Interviewer: The target is a bacterial YggS family pyridoxal phosphate-dependent enzyme.

Target sequence: MQEARAKIPLLPSHLRWHFIGHLQKNKIRHALPLFEMIHSVDSLGLAQAIDRIAQEDGLHLRILLEVNVAGEGSKFGFKTTTLRAELESLLMLSRLSIEGLMCIPPLAEEPEASRRYFVELRELRDAIEKEFQVKLPQLSMGMTNDYSVAVEEGATLVRVGTAIFGERRRRNTD

Starting minibinder sequence: MRYLEFRLKPGYINLKVIDDDEEDGPFVIDYNKNKVWVEGKYLVWENEDGDEAYVYLEKLLKIIKEIIEILKKR

Backbone model:
Amino acid sequence: MQEARAKIPLLPSHLRWHFIGHLQKNKIRHALPLFEMIHSVDSLGLAQAIDRIAQEDGLHLRILLEVNVAGEGSKFGFKTTTLRAELESLLMLSRLSIEGLMCIPPLAEEPEASRRYFVELRELRDAIEKEFQVKLPQLSMGMTNDYSVAVEEGATLVRVGTAIFGERRRRNTD
Amino acid sequence: MRYLEFRLKPGYINLKVIDDDEEDGPFVIDYNKNKVWVEGKYLVWENEDGDEAYVYLEKLLKIIKEIIEILKKR
Repeated sequence: MQEARAKIPLLPSHLRWHFIGHLQKNKIRHALPLFEMIHSVDSLGLAQAIDRIAQEDGLHLRILLEVNVAGEGSKFGFKTTTLRAELESLLMLSRLSIEGLMCIPPLAEEPEASRRYFVELRELRDAIEKEFQVKLPQLSMGMTNDYSVAVEEGATLVRVGTAIFGERRRRNTD
Repeated sequence: MRYLEFRLKPGYINLKVIDDDEEDGPFVIDYNKNKVWVEGKYLVWENEDGDEAYVYLEKLLKIIKEIIEILKKR
């Protein structure tokens, strides 16, 4: 069979980014054209800033809402009570498609220690869907050390970091 | 930083290589849209500009196998 060497269509004329780090408000305008999905929307104020700039620039964005499932030690993510209180306002933002939730629980030595946070995120997603009559299909949870537990609990997106990558081989341009 | 994104849907797993450079920001290398081949112990992606990402084939297969087994139980 012909190797799939078909011409590689770049995603529409730009690099596609999923942003999982903290997005500072003063960086939004420069960042928006670069991201296909933003996982780290963790406040109504940030979402409103993104929505306003997206409207000015003619963009529609897919987002996940980052939830602080651990409560302590973490600097980012909606508190669950705040998220529920503000969700109606979030859903009214016309340039944002809220597709689900994301969490980055505390690093744990044993993957099973993360399970309760993944369960909490899924149960929160389910409760929101029922309460607000919306669909939130994505659960972005699980990374290198705990993705198997996350998949067991319903993750739809996992990310495995640099441990699977080899050294970059220099190409000779002869 | 580089990472492999797994998109999990019933019946398949879609893979993308994402390379995150804080100065230039991350970019996505889509397995289905880039040149892809096996070279020794690596699965290799090449984008339009000729940049290559090397993924240990054995580690990738282990992860995929684990995910498939979990999904089969659901």

Designer: All structures and binding changes here are computed predictions, not measurements.

Interviewer: Take Glu5 to Leu, Val55 to Asn and Lys59 to Arg. Glu5 hydrogen-bonds to target His18, Val55 rests against target Ile164 and Phe165, and Lys59 hydrogen-bonds to target Ala163's backbone. Is this variant a stronger binder?

Designer: No, it is predicted to be weaker, with no reliable docking. Polar Asn may suit that hydrophobic patch poorly, but the three effects can't be separated.

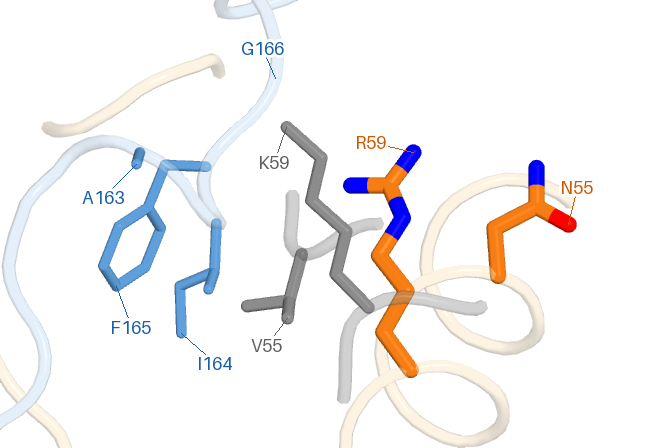
Lys59 to Arg and Val55 to Asn, overlaid on the earlier pose near target Ala163 through Gly166, with old side chains gray, new ones orange and target residues blue. Each close-up shows one of several predicted models, with close polar atoms joined by dashes; only those that persist from model to model count as bonds in the text.

Interviewer: Asp20, in the binder's second strand, has no stable target contact. How does Asp20 to Tyr change affinity?

Designer: It raises predicted affinity greatly, making this the working design. The binder shifts and its Phe27 meets target Ala31, but Tyr20 makes no lasting contact either, so the benefit may be indirect.

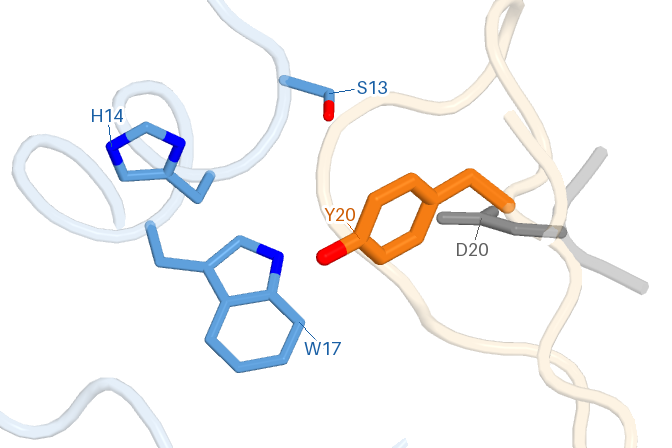
Asp20 to Tyr, with target Ser13, His14 and Trp17.

Interviewer: Consider Leu4 to His, Arg7 to Gln and Val28 to Ala. Leu4 lies against target Ile164, Arg7 salt-bridges target Glu36, and Val28 touches target Trp17 and Phe35. Do they affect binding?

Designer: Predicted binding weakens sharply, and no convincing pose emerges. Losing hydrophobic packing and a charge pair together could explain it.

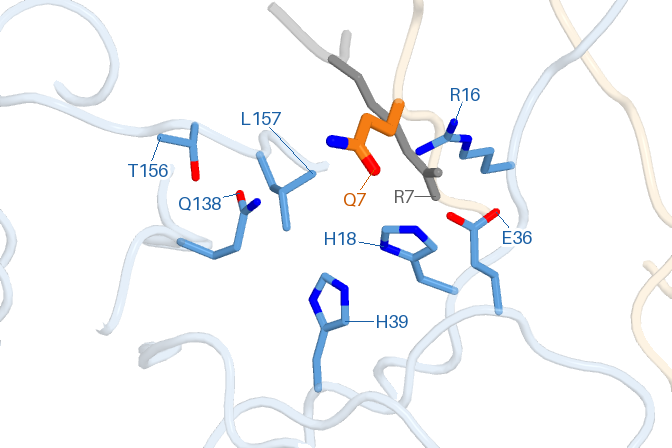
Arg7 to Gln, with target residues including Glu36 and Leu157.

Interviewer: What about Phe27 to Leu, Tyr31 to Asn and Arg74 to Met? Phe27 contacts target Ala31 and Phe35, Tyr31 grazes target Arg168, and Arg74 hydrogen-bonds to the backbone of target Val151 and Ala155. An improvement?

Designer: No, a large predicted step backward, leaving the placement uncertain. Met can't donate Arg's side-chain hydrogen bonds, though the other replacements may matter too.

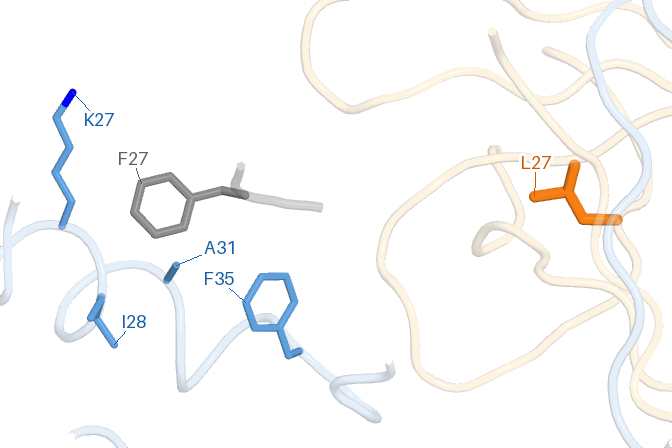
Phe27 to Leu, overlaid on the earlier pose near target Ala31 and Phe35.

Interviewer: Glu5, in the binder's first strand, leans on target Leu157. Would Glu5 to Gly beat the working design?

Designer: It is expected to fall far short, and the model can't place it reliably. Gly removes the packing and probably loosens a strand that pairs with the target's backbone.

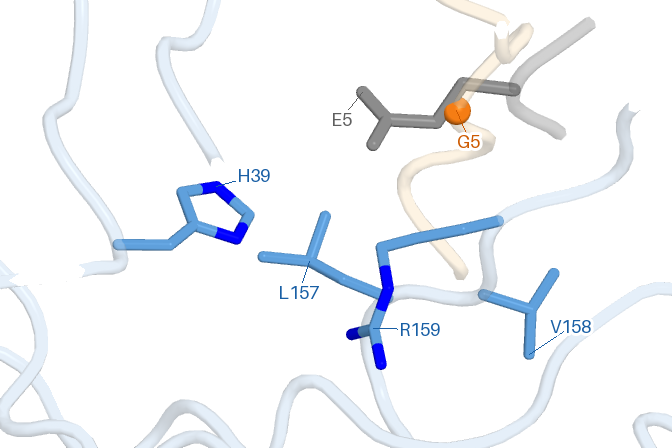
Glu5 to Gly, with target His39, Leu157, Val158 and Arg159.

Interviewer: Take Lys9 to Asn, Glu52 to Lys and Glu66 to Leu. Lys9 sits near the like-charged target Arg62, Glu52 touches target Arg171, and Glu66 hydrogen-bonds to target Tyr147. Do they do anything to binding?

Designer: Yes, they strengthen predicted binding, and all three enter the working design. Asn9 and Lys52 make no persistent contact, while Leu66 lies against target Tyr147 and Ser148. The pose moves, bringing binder Tyr42 onto target Gly166 and taking binder Phe27 off target Ala31. Relieved repulsion at position 9 may help, but it isn't isolated.

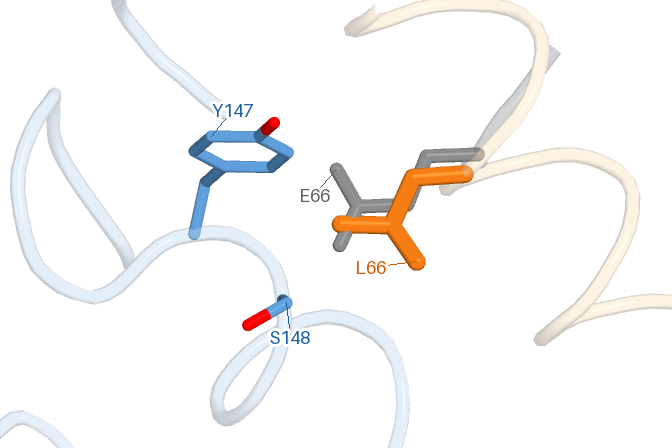
Glu66 to Leu, with target Tyr147 and Ser148.

Interviewer: Consider Val28 to Phe, Tyr54 to Arg and Tyr56 to Thr. Val28 touches target Phe35, while the tyrosines pair backbone to backbone with target Gly166 and Ile164, respectively. Is this variant stronger?

Designer: No, far weaker in the prediction, without a dependable pose. Thr may cover target Phe165 less well, and Arg would sit near target Arg169, but neither is tested alone.

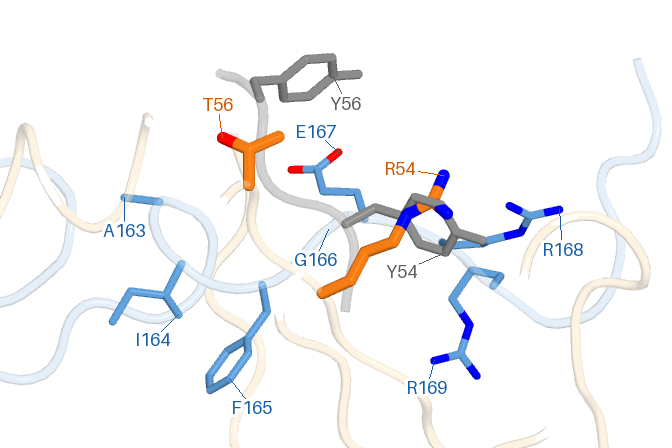
Tyr54 to Arg and Tyr56 to Thr, with target Ala163 through Arg169.

Interviewer: Binder Leu4 pairs with target Val160's backbone and touches target Ile164. How does Leu4 to Phe change affinity?

Designer: Predicted affinity drops steeply. Phe keeps those contacts and also reaches target Phe165, but the pose shifts and binder Val28 leaves target Phe35. The ring is probably too bulky here.

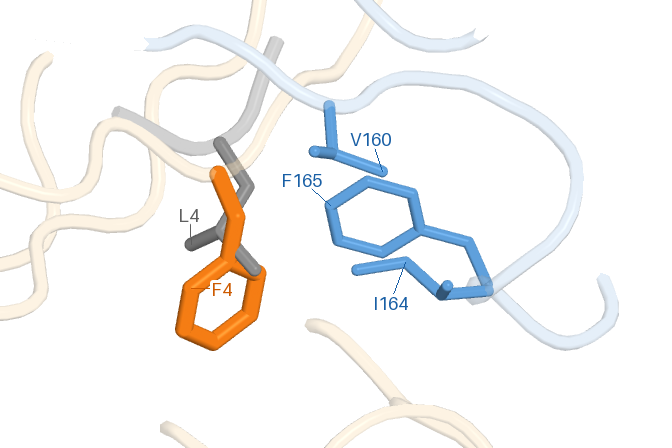
Leu4 to Phe, with target Val160, Ile164 and Phe165.

Interviewer: Binder Arg7 salt-bridges target Glu36, rests on target Leu157 and lies near target Arg62. Does Arg7 to Leu affect binding?

Designer: It seems to: modelled binding weakens. Leu keeps the Leu157 contact, and binder Glu5 gains a hydrogen bond to target His18 as the pose moves. Losing the salt bridge may outweigh escaping Arg62's positive charge.

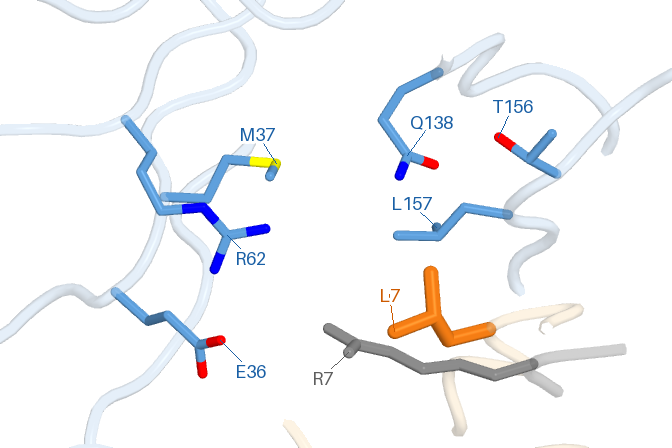
Arg7 to Leu, with target residues including Glu36, Arg62 and Leu157.

Interviewer: Take Phe6 to Leu, Leu8 to Lys and Arg74 to Lys. Phe6 covers target Val158 and Val160, Leu8 covers target Val151 and Thr156, and Arg74 hydrogen-bonds to that Val151's backbone. An improvement?

Designer: No, a major predicted setback, with no trustworthy docking. A charge at position 8, against hydrophobic surface, is one plausible cause.

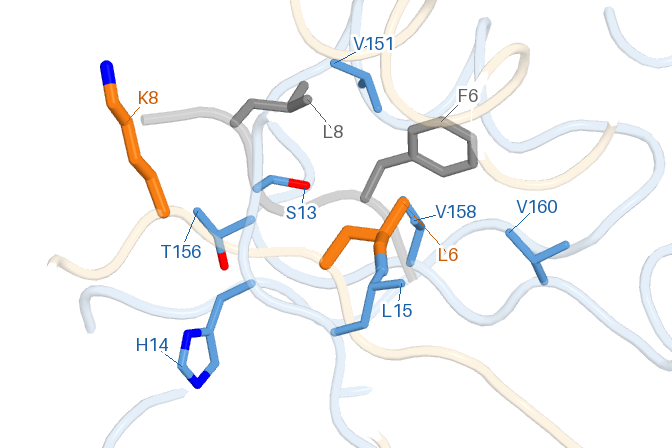
Phe6 to Leu and Leu8 to Lys, with target residues including Val151, Thr156, Val158 and Val160.

Interviewer: Consider Arg7 to Val, Lys16 to Met and Phe27 to Leu. Arg7 and Lys16 both salt-bridge target Glu36, while Phe27 now has no regular contact. Would this beat the working design?

Designer: It is predicted to fall well short. Val7 still touches target Leu157, Met16 lies along target Leu15 through His18, and Leu27 brushes target Arg170. The pose shifts and both salt bridges vanish, which the new packing probably can't offset.

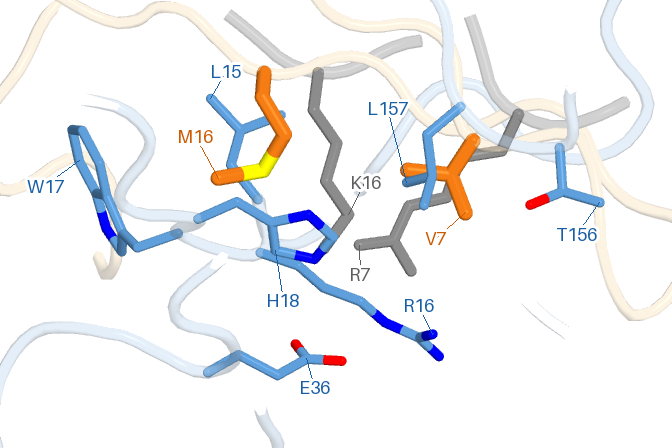
Arg7 to Val and Lys16 to Met, with target Leu15 through His18, Glu36 and Leu157.

Interviewer: What about Ile29 to Phe, Trp45 to Phe and Leu66 to Glu? Only Leu66 consistently touches the target, at Tyr147 and Ser148. Does binding change?

Designer: Yes, it strengthens in the model, and all three join the working design. The restored Glu66 hydrogen-bonds to both those residues, and binder Tyr3 meets target Leu10. Neither Phe makes steady contact. The hydrogen bonds may help, though the phenylalanines could act through the binder's fold.

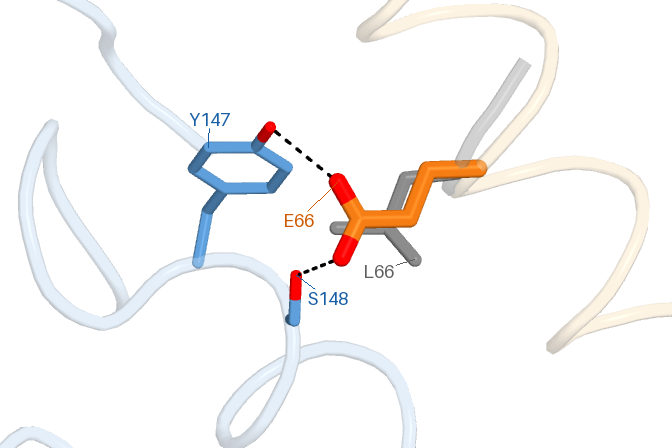
Leu66 to Glu, with target Tyr147 and Ser148.

Interviewer: Binder Tyr20 still has no stable target contact. Is the Tyr20 to Asp variant stronger?

Designer: No, it is computed to be weaker. Asp makes no lasting contact, the pose shifts, and binder Tyr3 leaves target Leu10. Tyr is again preferred, though its own contacts don't explain why.

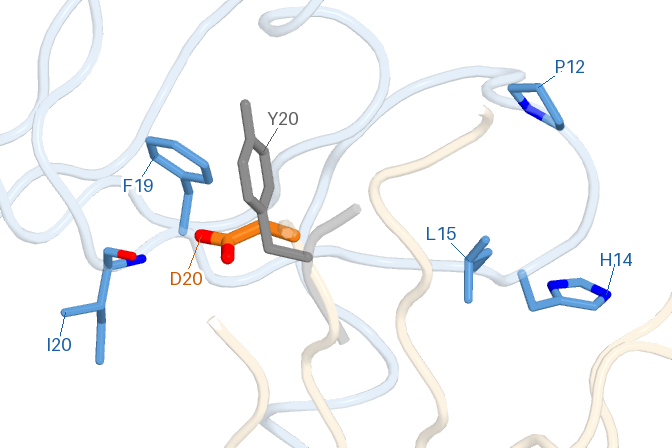
Tyr20 to Asp, with target residues including Pro12, His14 and Phe19.

Interviewer: Take Leu8 to Val, Lys16 to Gly and Glu66 to Lys. Leu8 covers target Val151 and Thr156, Lys16 salt-bridges target Glu36, and Glu66 hydrogen-bonds to target Tyr147 and Ser148. How does affinity change?

Designer: Predicted affinity falls heavily, and the binder repositions. Val8 no longer reaches Val151, Gly16 loses the salt bridge, and Lys66 packs without hydrogen bonding. Any of these losses could contribute.

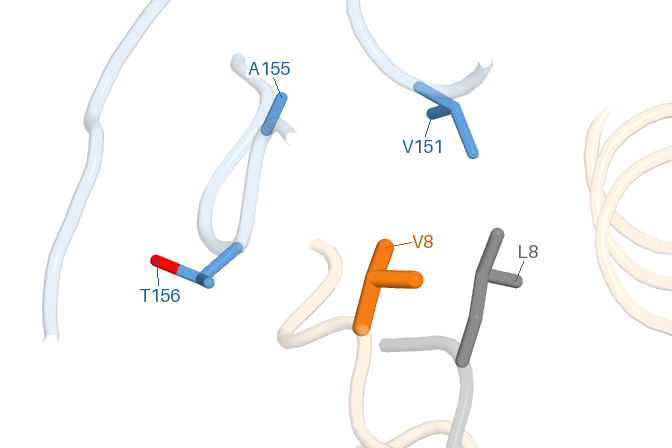
Leu8 to Val, with target Val151, Ala155 and Thr156.

Interviewer: Binder Phe6 pairs with target Val158's backbone and touches target Val158 and Val160. Does Phe6 to Leu affect binding?

Designer: Predicted binding is about the same, so the working design keeps Phe. Leu loses Val160 but retains the pairing and packing with Val158, which apparently suffice. That suggests the earlier loss involving this replacement owes more to Leu8 to Lys or Arg74 to Lys.

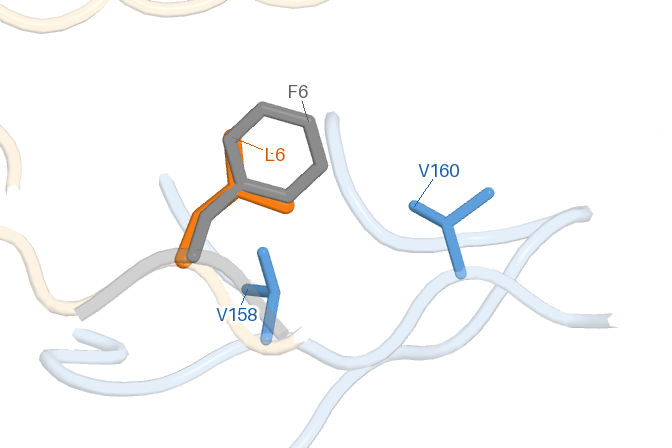
Phe6 to Leu, with target Val158 and Val160.

Interviewer: Which design is best overall?

Designer: The one carrying Lys9 to Asn, Asp20 to Tyr, Ile29 to Phe, Trp45 to Phe and Glu52 to Lys. It has a confidently modelled interface and is predicted to bind far better than the start, although none of those five residues steadily touches the target.

Its sequence: MRYLEFRLNPGYINLKVIDYDEEDGPFVFDYNKNKVWVEGKYLVFENEDGDKAYVYLEKLLKIIKEIIEILKKR

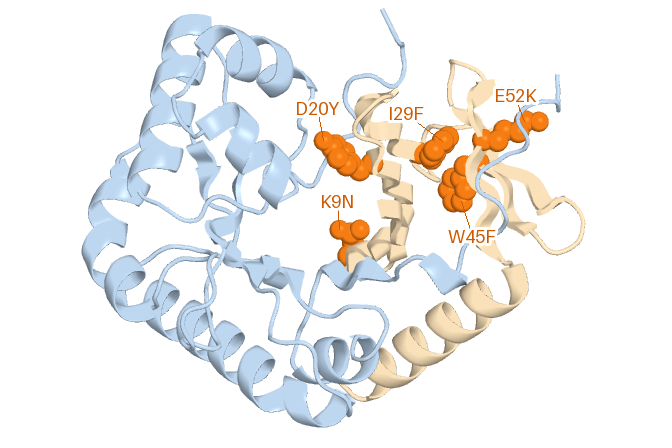
The whole final complex, with the target pale blue, the binder pale orange and side chains that differ from the start as orange spheres.

Interviewer: What does this target want from a binder?

Designer: The predictions favor backbone pairing along two stretches: binder Leu4, Phe6 and Leu8 with target Val160, Val158 and Thr156, and binder Tyr54 and Tyr56 with target Gly166 and Ile164. Hydrophobic side chains suit this surface, with Leu preferred to Phe at binder position 4 and either accepted at 6. Binder Val55 and Tyr56 cover target Ile164 and Phe165, while the helix's Ile63, Ile67, Ile70 and Leu71 cover the patch around target Tyr147 and Val151.

Among polar contacts, the predictions favor binder Lys16 beside target Glu36, and Arg over Leu at position 7, although Arg7's salt bridge is absent from the final model. Binder Glu66 hydrogen-bonds to target Tyr147 and Ser148, but Leu there also appears in an improved variant. The predictions argue against Gly at binder position 5, Asp in place of Tyr20 and, less certainly because other replacements accompany them, a shorter or charged side chain at 8.